A binder at this site faces a mixed chemical problem: charged side chains and exposed loop backbone need polar partners, while nearby valines and a tryptophan offer nonpolar surface. The target is a short-chain dehydrogenase from Actinomycetes, and the binder is a nanobody.

Target sequence: MELEGARVLVAGATGVLGGELAGAFARAGCRVALTGRDEGRLRELAESLGGVPAGAVGAVDAEALRRAVDAAAEGLGGLDVVVVAWGVVAFGPAAEADDAVTEELFAVNTLAPMSLVRAALPHLADGGAVVLLSAIVADAPTLQMAEYSASKAALSAWAGVLRRELRPRSITVLDVKPPHMDTGLVDRALAGDPPRLPRGHDRSEVVEAVLEGIREGGREIVLDAGTKRLVRR

Starting nanobody: DVQLVESGGGVVQPGGSLRLSCVASGYSVSDLAIGWYRQAPGKEREKVAHIFTTGGTDYADSAKGRFTISRDESKNTVYLQMNSLRPEDTAAYYCRAIDAFSDRLYWGQGTLVTVSS

Here is the predicted structure of the unmutated complex.
Amino acid sequence: MELEGARVLVAGATGVLGGELAGAFARAGCRVALTGRDEGRLRELAESLGGVPAGAVGAVDAEALRRAVDAAAEGLGGLDVVVVAWGVVAFGPAAEADDAVTEELFAVNTLAPMSLVRAALPHLADGGAVVLLSAIVADAPTLQMAEYSASKAALSAWAGVLRRELRPRSITVLDVKPPHMDTGLVDRALAGDPPRLPRGHDRSEVVEAVLEGIREGGREIVLDAGTKRLVRR
Amino acid sequence: DVQLVESGGGVVQPGGSLRLSCVASGYSVSDLAIGWYRQAPGKEREKVAHIFTTGGTDYADSAKGRFTISRDESKNTVYLQMNSLRPEDTAAYYCRAIDAFSDRLYWGQGTLVTVSS
């Protein structure tokens, strides 16, 4: 789809990747609305983008997410693109996982994105796009990250079925599966310590791949193991 | 922005009890993953307990059975009830909050707990 004039909601906009995506959409001529929890940071980001609409979300429950989406859609006069750009991580052996940590990972990484997308679909124009941030571990589950990998794999599986359901509306469902990036995610682990991680992948490549995936269509953005570059498929 | 203010620290004898409070501003405590960490002199900061947005809790092994984390939404406060205190519980105690939507980690200034006879 054409990005110029597209109405884009970026959820998780006050995060590192979410903020960079919001900036890239604005530079591409999109009409951007922002949502996140930190009112001060939302205000700063909105001002830096020329005073775009922003609405704070007070809670992660489905009703709070729906109200935030409805407000953003009203401010834009509908939606062409919705982006979900948040997440949490935890580490440790699967056999020793705390059930409370696992429940929080699924609540944040899996269920909240599902609820936000369901709230957005009534506002989303035919030919639009849904962008979900999963992770490389959705396809390549990793030792010491069993619960995190499972939460992201669940989101990717759901996205795959949603893509088929939305085909009659010509809506793209883009599942973005980046490798490790330097976003501070591992420093905010709910539990456990990160393993040694390589230098984070270039976030600008991820941002560019997302914009191209919306323009040209596609199902997934994945790391090609041979080239170490992101590919759209 | 989230601000976290801890209180309730003090000096107590072994076997005693204290209740720590972490008062949050800027957001509801039910919207954040909030926990208590502690740092003894010369040691690294370590987890004590968390309460998650789901209401689920986890505890460090050293805290299980002795400490209870809870929250009171009406006061926008998270508590750590510490019972059966031991000299090795002596530390500065910090409240920590995670906001997954903002990629932010918030810390309080700390409150000192001293367990000595």

Every structure and binding effect here is a computer model's presumably reasonable guess, not a measurement. Numbering runs sequentially along each chain, not by an antibody scheme. Each mutant is compared with the parent sequence, the best design up to that point.

## Asp103→Val

What happens with Asp103→Val in the binder's third recognition loop, CDR3?

Predicted affinity is lower, and Asp103 stays. The aspartate forms a salt bridge with target Arg188 and a hydrogen bond to the backbone of target Val16. Valine rests against the target's Gly12, Gly15, Trp86 and Arg188, but its side chain can form neither bond, which probably explains the loss.

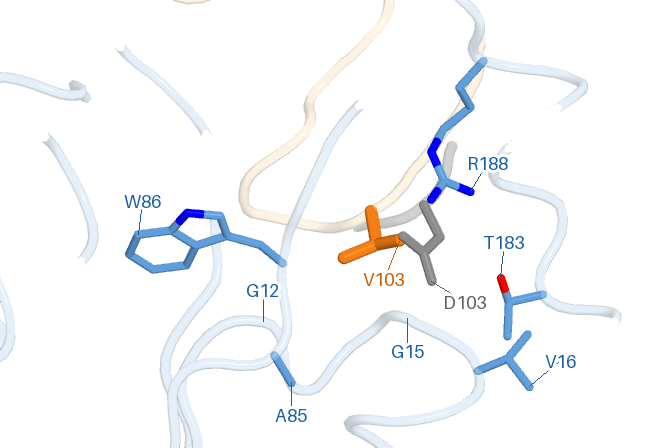
Asp103→Val near target Val16 and Arg188, with the old side chain gray, the new one orange and target residues blue. Dashes in these pictures mark polar contacts in a single prediction; only those that persist from model to model count as bonds in the text.

## Tyr27→Glu

How does Tyr27→Glu fare in CDR1?

It ranks about level with the parent sequence and is not kept. Glutamate gains a salt bridge with target Arg37 but gives up tyrosine's hydrogen bond to that residue's backbone. The two effects may cancel.

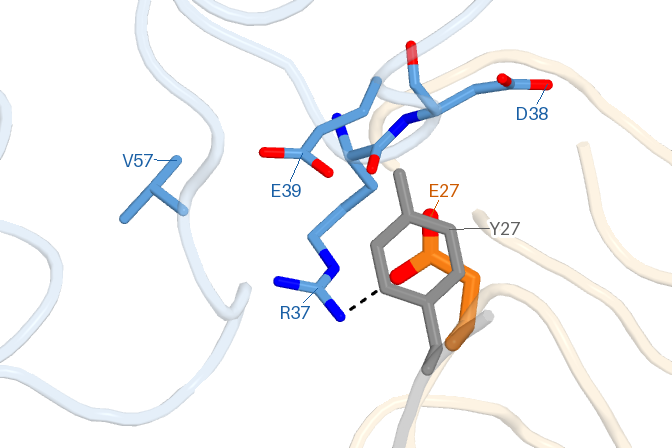
Tyr27→Glu beside target Arg37 and Asp38.

## Leu105→Lys

What does Leu105→Lys do in CDR3?

Predicted affinity is essentially unchanged, so leucine remains. Leucine lies against target Arg188, whereas lysine lies against target Asp187 without forming a salt bridge. Neighboring hydrogen bonds rearrange, apparently to no net benefit.

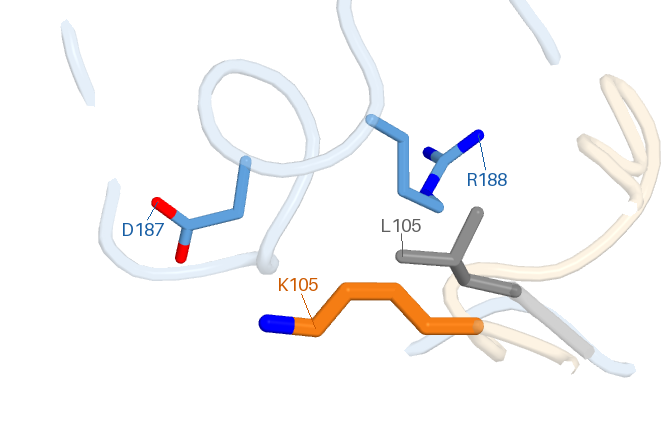
Leu105→Lys beside target Asp187 and Arg188.

## Ala100→Trp

How does the site respond to Ala100→Trp in CDR3?

The mutant is predicted to bind better and becomes the parent sequence. Alanine reaches only target Val88, while tryptophan also meets Val60, Trp86 and Val108. Its broad ring probably helps by burying nonpolar surface that a methyl group cannot cover.

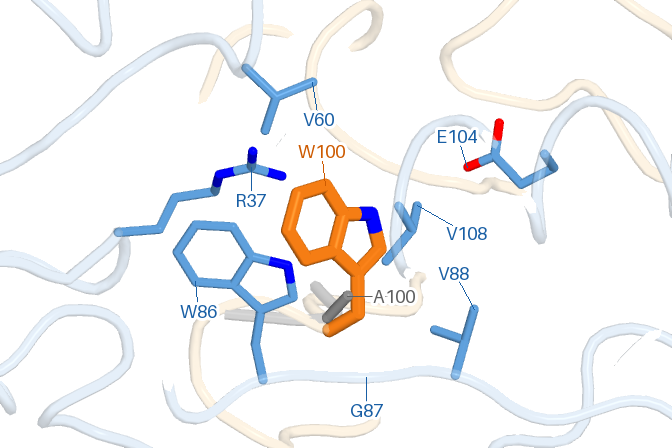
Ala100→Trp among target Val60, Trp86, Val88 and Val108.

## Asp99→Asn and Arg104→Ile

What if CDR3 takes both Asp99→Asn and Arg104→Ile?

The predicted loss is large, and both are dropped. In the parent sequence, Asp99 makes a salt bridge with target Arg37, and Arg104 touches target Arg41 despite their like charges. Losing the bridge may matter, but the mutant cannot be placed reliably, so its contacts offer no explanation.

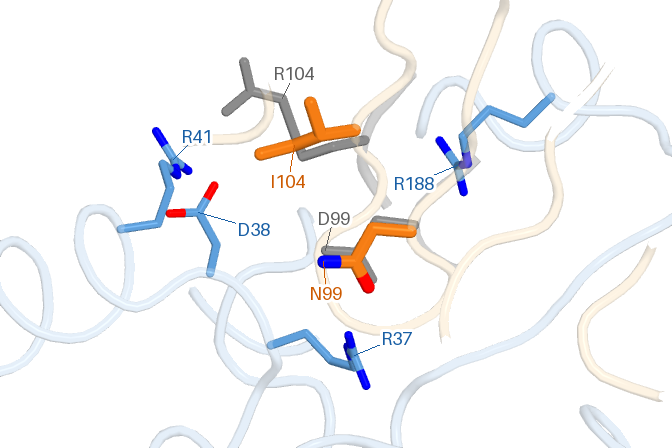
Asp99→Asn and Arg104→Ile with target Arg37 and Arg41.

## Trp100→Ser

What follows from Trp100→Ser in CDR3?

This mutant ranks worse, and tryptophan is retained. Serine only grazes the target's Trp86, Gly87, Val88 and Val108, and no longer reaches Val60. Both alanine and serine trail tryptophan, suggesting that this patch rewards nonpolar bulk.

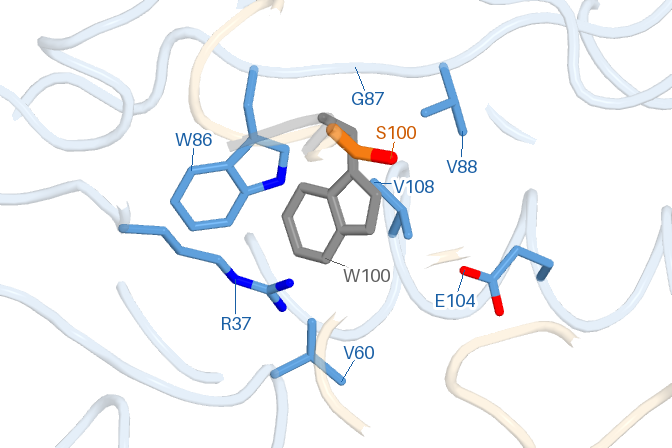
Trp100→Ser among target Val60, Trp86, Val88 and Val108.

## Ser102→Glu and Leu105→Gln

How do Ser102→Glu and Leu105→Gln work together in CDR3?

They bring a predicted gain, and both enter the parent sequence. Glutamate keeps serine's hydrogen bonds to target Thr14 and the Asp38 backbone, adding one to the Arg37 backbone and a salt bridge with Arg41. Glutamine preserves leucine's contact with target Arg188 and bonds to the backbone of Asp187. The added polar pairing plausibly helps, though neither mutation can be credited alone.

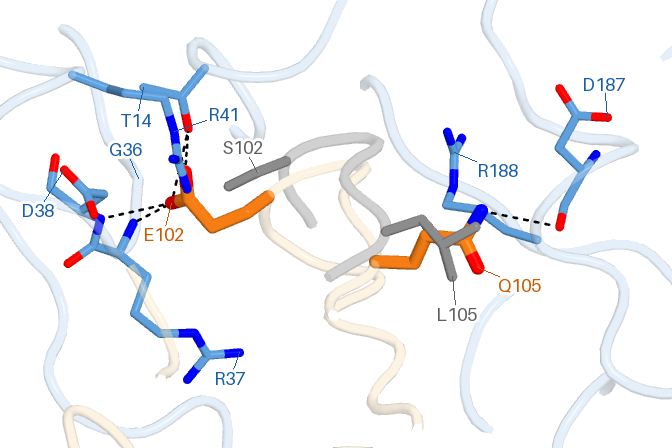
Ser102→Glu and Leu105→Gln with target Thr14, Arg37, Arg41, Asp187 and Arg188.

## Arg104→Asp

What comes of reversing a CDR3 charge with Arg104→Asp?

The mutant scores below the parent sequence, so arginine stays. Aspartate turns a like-charge contact with target Arg41 into a salt bridge, which looks favorable. However, binder Tyr106 loses its hydrogen bond to Arg41, and binder Asp31 loses its bridge to target Arg37. Such losses may outweigh the new pair.

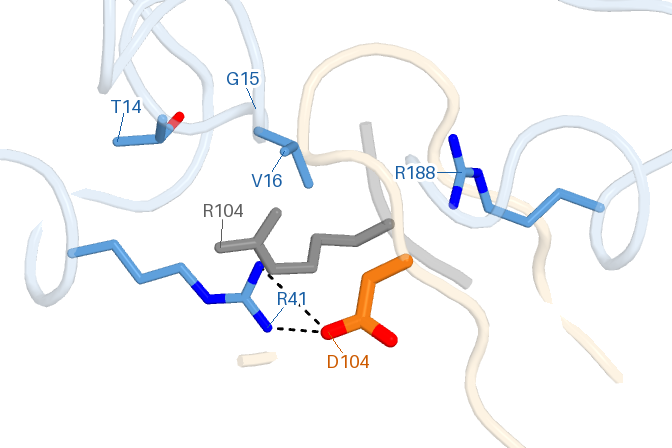
Arg104→Asp near target Thr14 and Arg41.

## Phe101→Leu

Where does Phe101→Leu in CDR3 leave the design?

Predicted affinity is higher, and leucine is carried forward. It keeps phenylalanine's contacts with target Gly36, Arg37 and Trp86 but drops those with Thr35 and Val60. Meanwhile, binder Tyr27 gains a hydrogen bond to target Arg41, and binder Leu32 meets Arg37. The smaller side chain may let CDR1 settle more comfortably, though the contacts leave the cause uncertain.

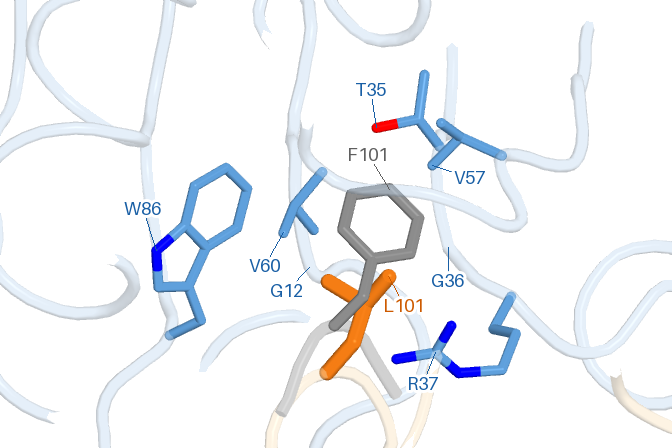
Phe101→Leu among target Thr35, Gly36, Arg37, Val60 and Trp86.

## Thr54→Tyr and Asp99→Glu

What about Thr54→Tyr in CDR2 with Asp99→Glu in CDR3?

The pair is predicted to bind far worse and is discarded. Tyrosine trades threonine's backbone hydrogen bond to target Glu104 for bonds to target Glu103 and the backbone of target Ala100. Binder Glu99 preserves the bridge to target Arg37, but CDR1 loses contacts with target Arg37, Arg41 and Gly58. Either larger side chain might disturb the fit; the contacts do not clearly account for so large a drop.

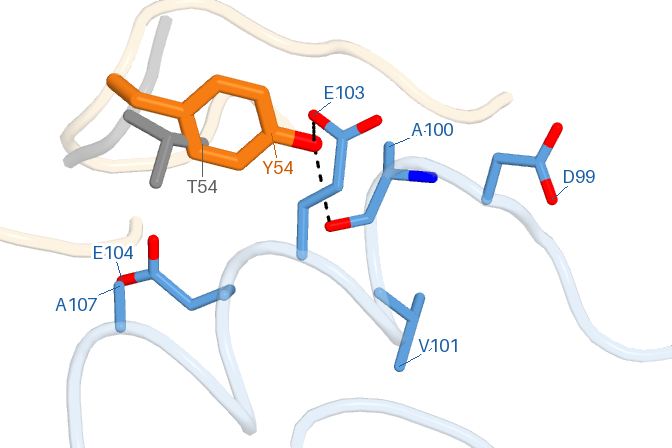
Thr54→Tyr beside target Ala100, Glu103 and Glu104.

## Arg96→Ile

What is the effect of Arg96→Ile at the base of CDR3?

It gives a predicted loss and is not adopted. Arginine donates a hydrogen bond to the backbone of target Asp187, whereas isoleucine finds no consistent partner. Binder Gln105 also loses its bond to that backbone, suggesting that arginine helps secure this target loop.

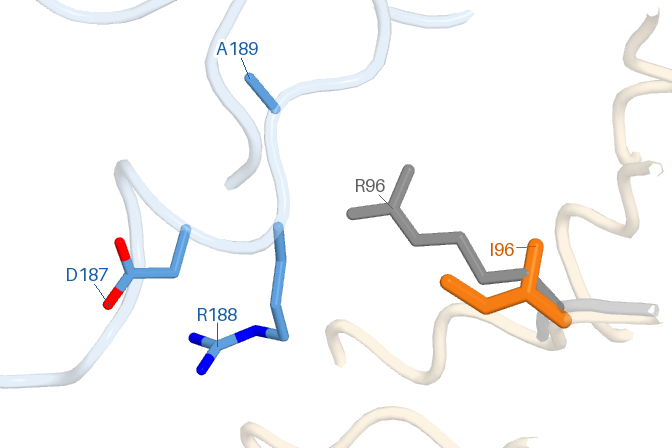
Arg96→Ile near target Asp187, Arg188 and Ala189.

## Asp99→Ser and Arg104→Gly

How does a CDR3 carrying Asp99→Ser and Arg104→Gly compare?

It ranks far worse, leaving the parent sequence in place. Serine merely brushes target Arg37, without aspartate's salt bridge, and glycine gives up arginine's contact with target Arg41. Binder Glu102 also loses hydrogen bonds to target Thr14 and Arg37. Lost charge pairing and a more flexible loop could both contribute.

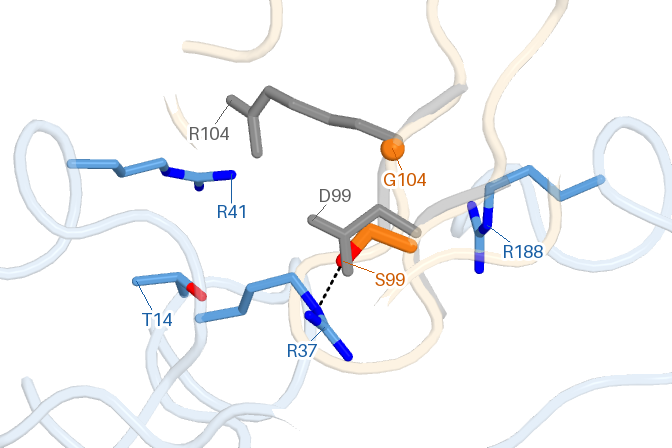
Asp99→Ser and Arg104→Gly with target Thr14, Arg37, Arg41 and Arg188.

## Tyr27→Leu and Asp99→Pro

What results from Tyr27→Leu in CDR1 plus Asp99→Pro in CDR3?

Predicted affinity is much lower, and neither is kept. Leucine cannot make tyrosine's hydrogen bonds to target Asp38 and Arg41. Proline loses the bridge to target Arg37 and touches Arg188 instead. The nanobody also shifts on the target, so the cost may extend beyond these positions.

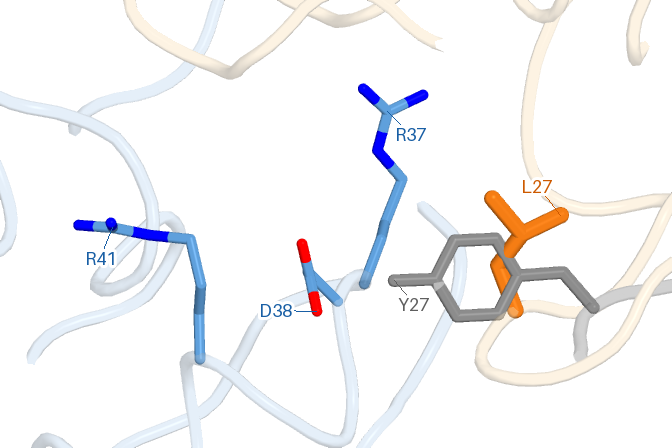
Tyr27→Leu beside target Arg37, Asp38 and Arg41.

## Leu32→Tyr and Phe52→Arg

What do Leu32→Tyr in CDR1 and Phe52→Arg in CDR2 do together?

The mutant scores far below the parent sequence and is set aside. Leucine touches target Arg37, while phenylalanine covers the target's Ala100, Val101, Glu104 and Leu190. Crowding at the first spot or charge on the largely nonpolar second could be responsible, but no dependable bound arrangement emerges to support either idea.

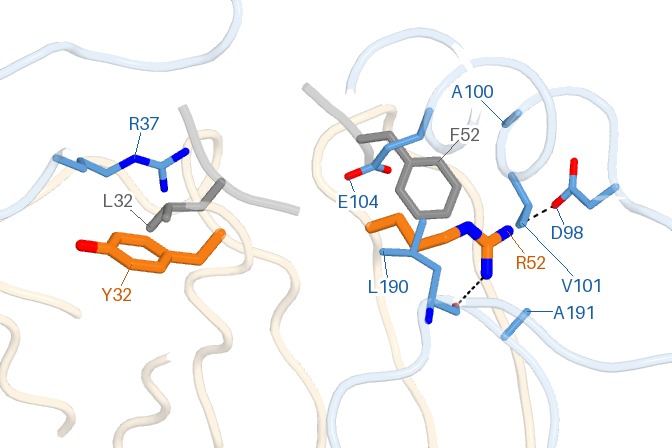
Leu32→Tyr and Phe52→Arg with target Arg37, Val101, Glu104 and Leu190.

## What the target wants

The best design overall combines Ala100→Trp, Phe101→Leu, Ser102→Glu and Leu105→Gln. It is predicted to bind far better than the starting nanobody, with a confidently modelled interface.

Final sequence: DVQLVESGGGVVQPGGSLRLSCVASGYSVSDLAIGWYRQAPGKEREKVAHIFTTGGTDYADSAKGRFTISRDESKNTVYLQMNSLRPEDTAAYYCRAIDWLEDRQYWGQGTLVTVSS

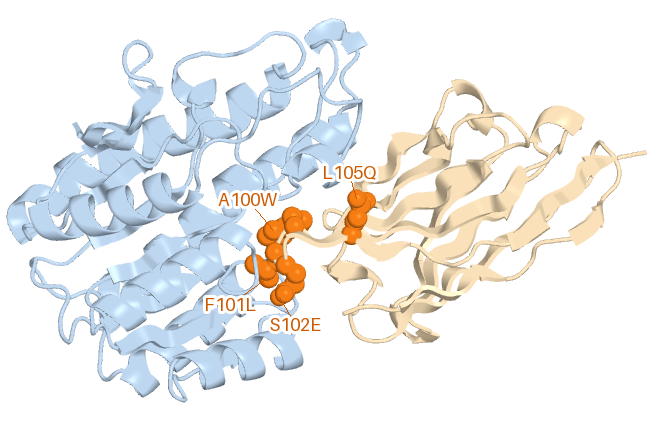
The final complex, with the target pale blue, the binder pale orange and side chains that differ from the start as orange spheres.

The predictions favor a CDR3 with a nonpolar center and polar flanks. Binder position 100 suits a large ring against target Val60, Trp86, Val88 and Val108, while position 101 prefers leucine to phenylalanine. Around them, the binder's acidic Asp99, Glu102 and Asp103 pair with target Arg37, Arg41 and Arg188, respectively, and binder Arg96 and Gln105 donate hydrogen bonds to the backbone of target Asp187. The evidence supports Glu102 and Gln105 only as a pair.

Outside CDR3, binder Tyr27 bonds to target Asp38 and Arg41, binder Phe52 supplies aromatic packing, and binder Thr53 and Thr54 bond to target Glu104.

The predictions disfavor small side chains at binder position 100 and nonpolar replacements for Arg96 or Asp103. Changing binder Asp99 or Phe52 also looks risky, although neither is varied alone. Finally, a new salt bridge, as at binder position 27 or 104, need not raise predicted affinity when existing contacts are lost with it.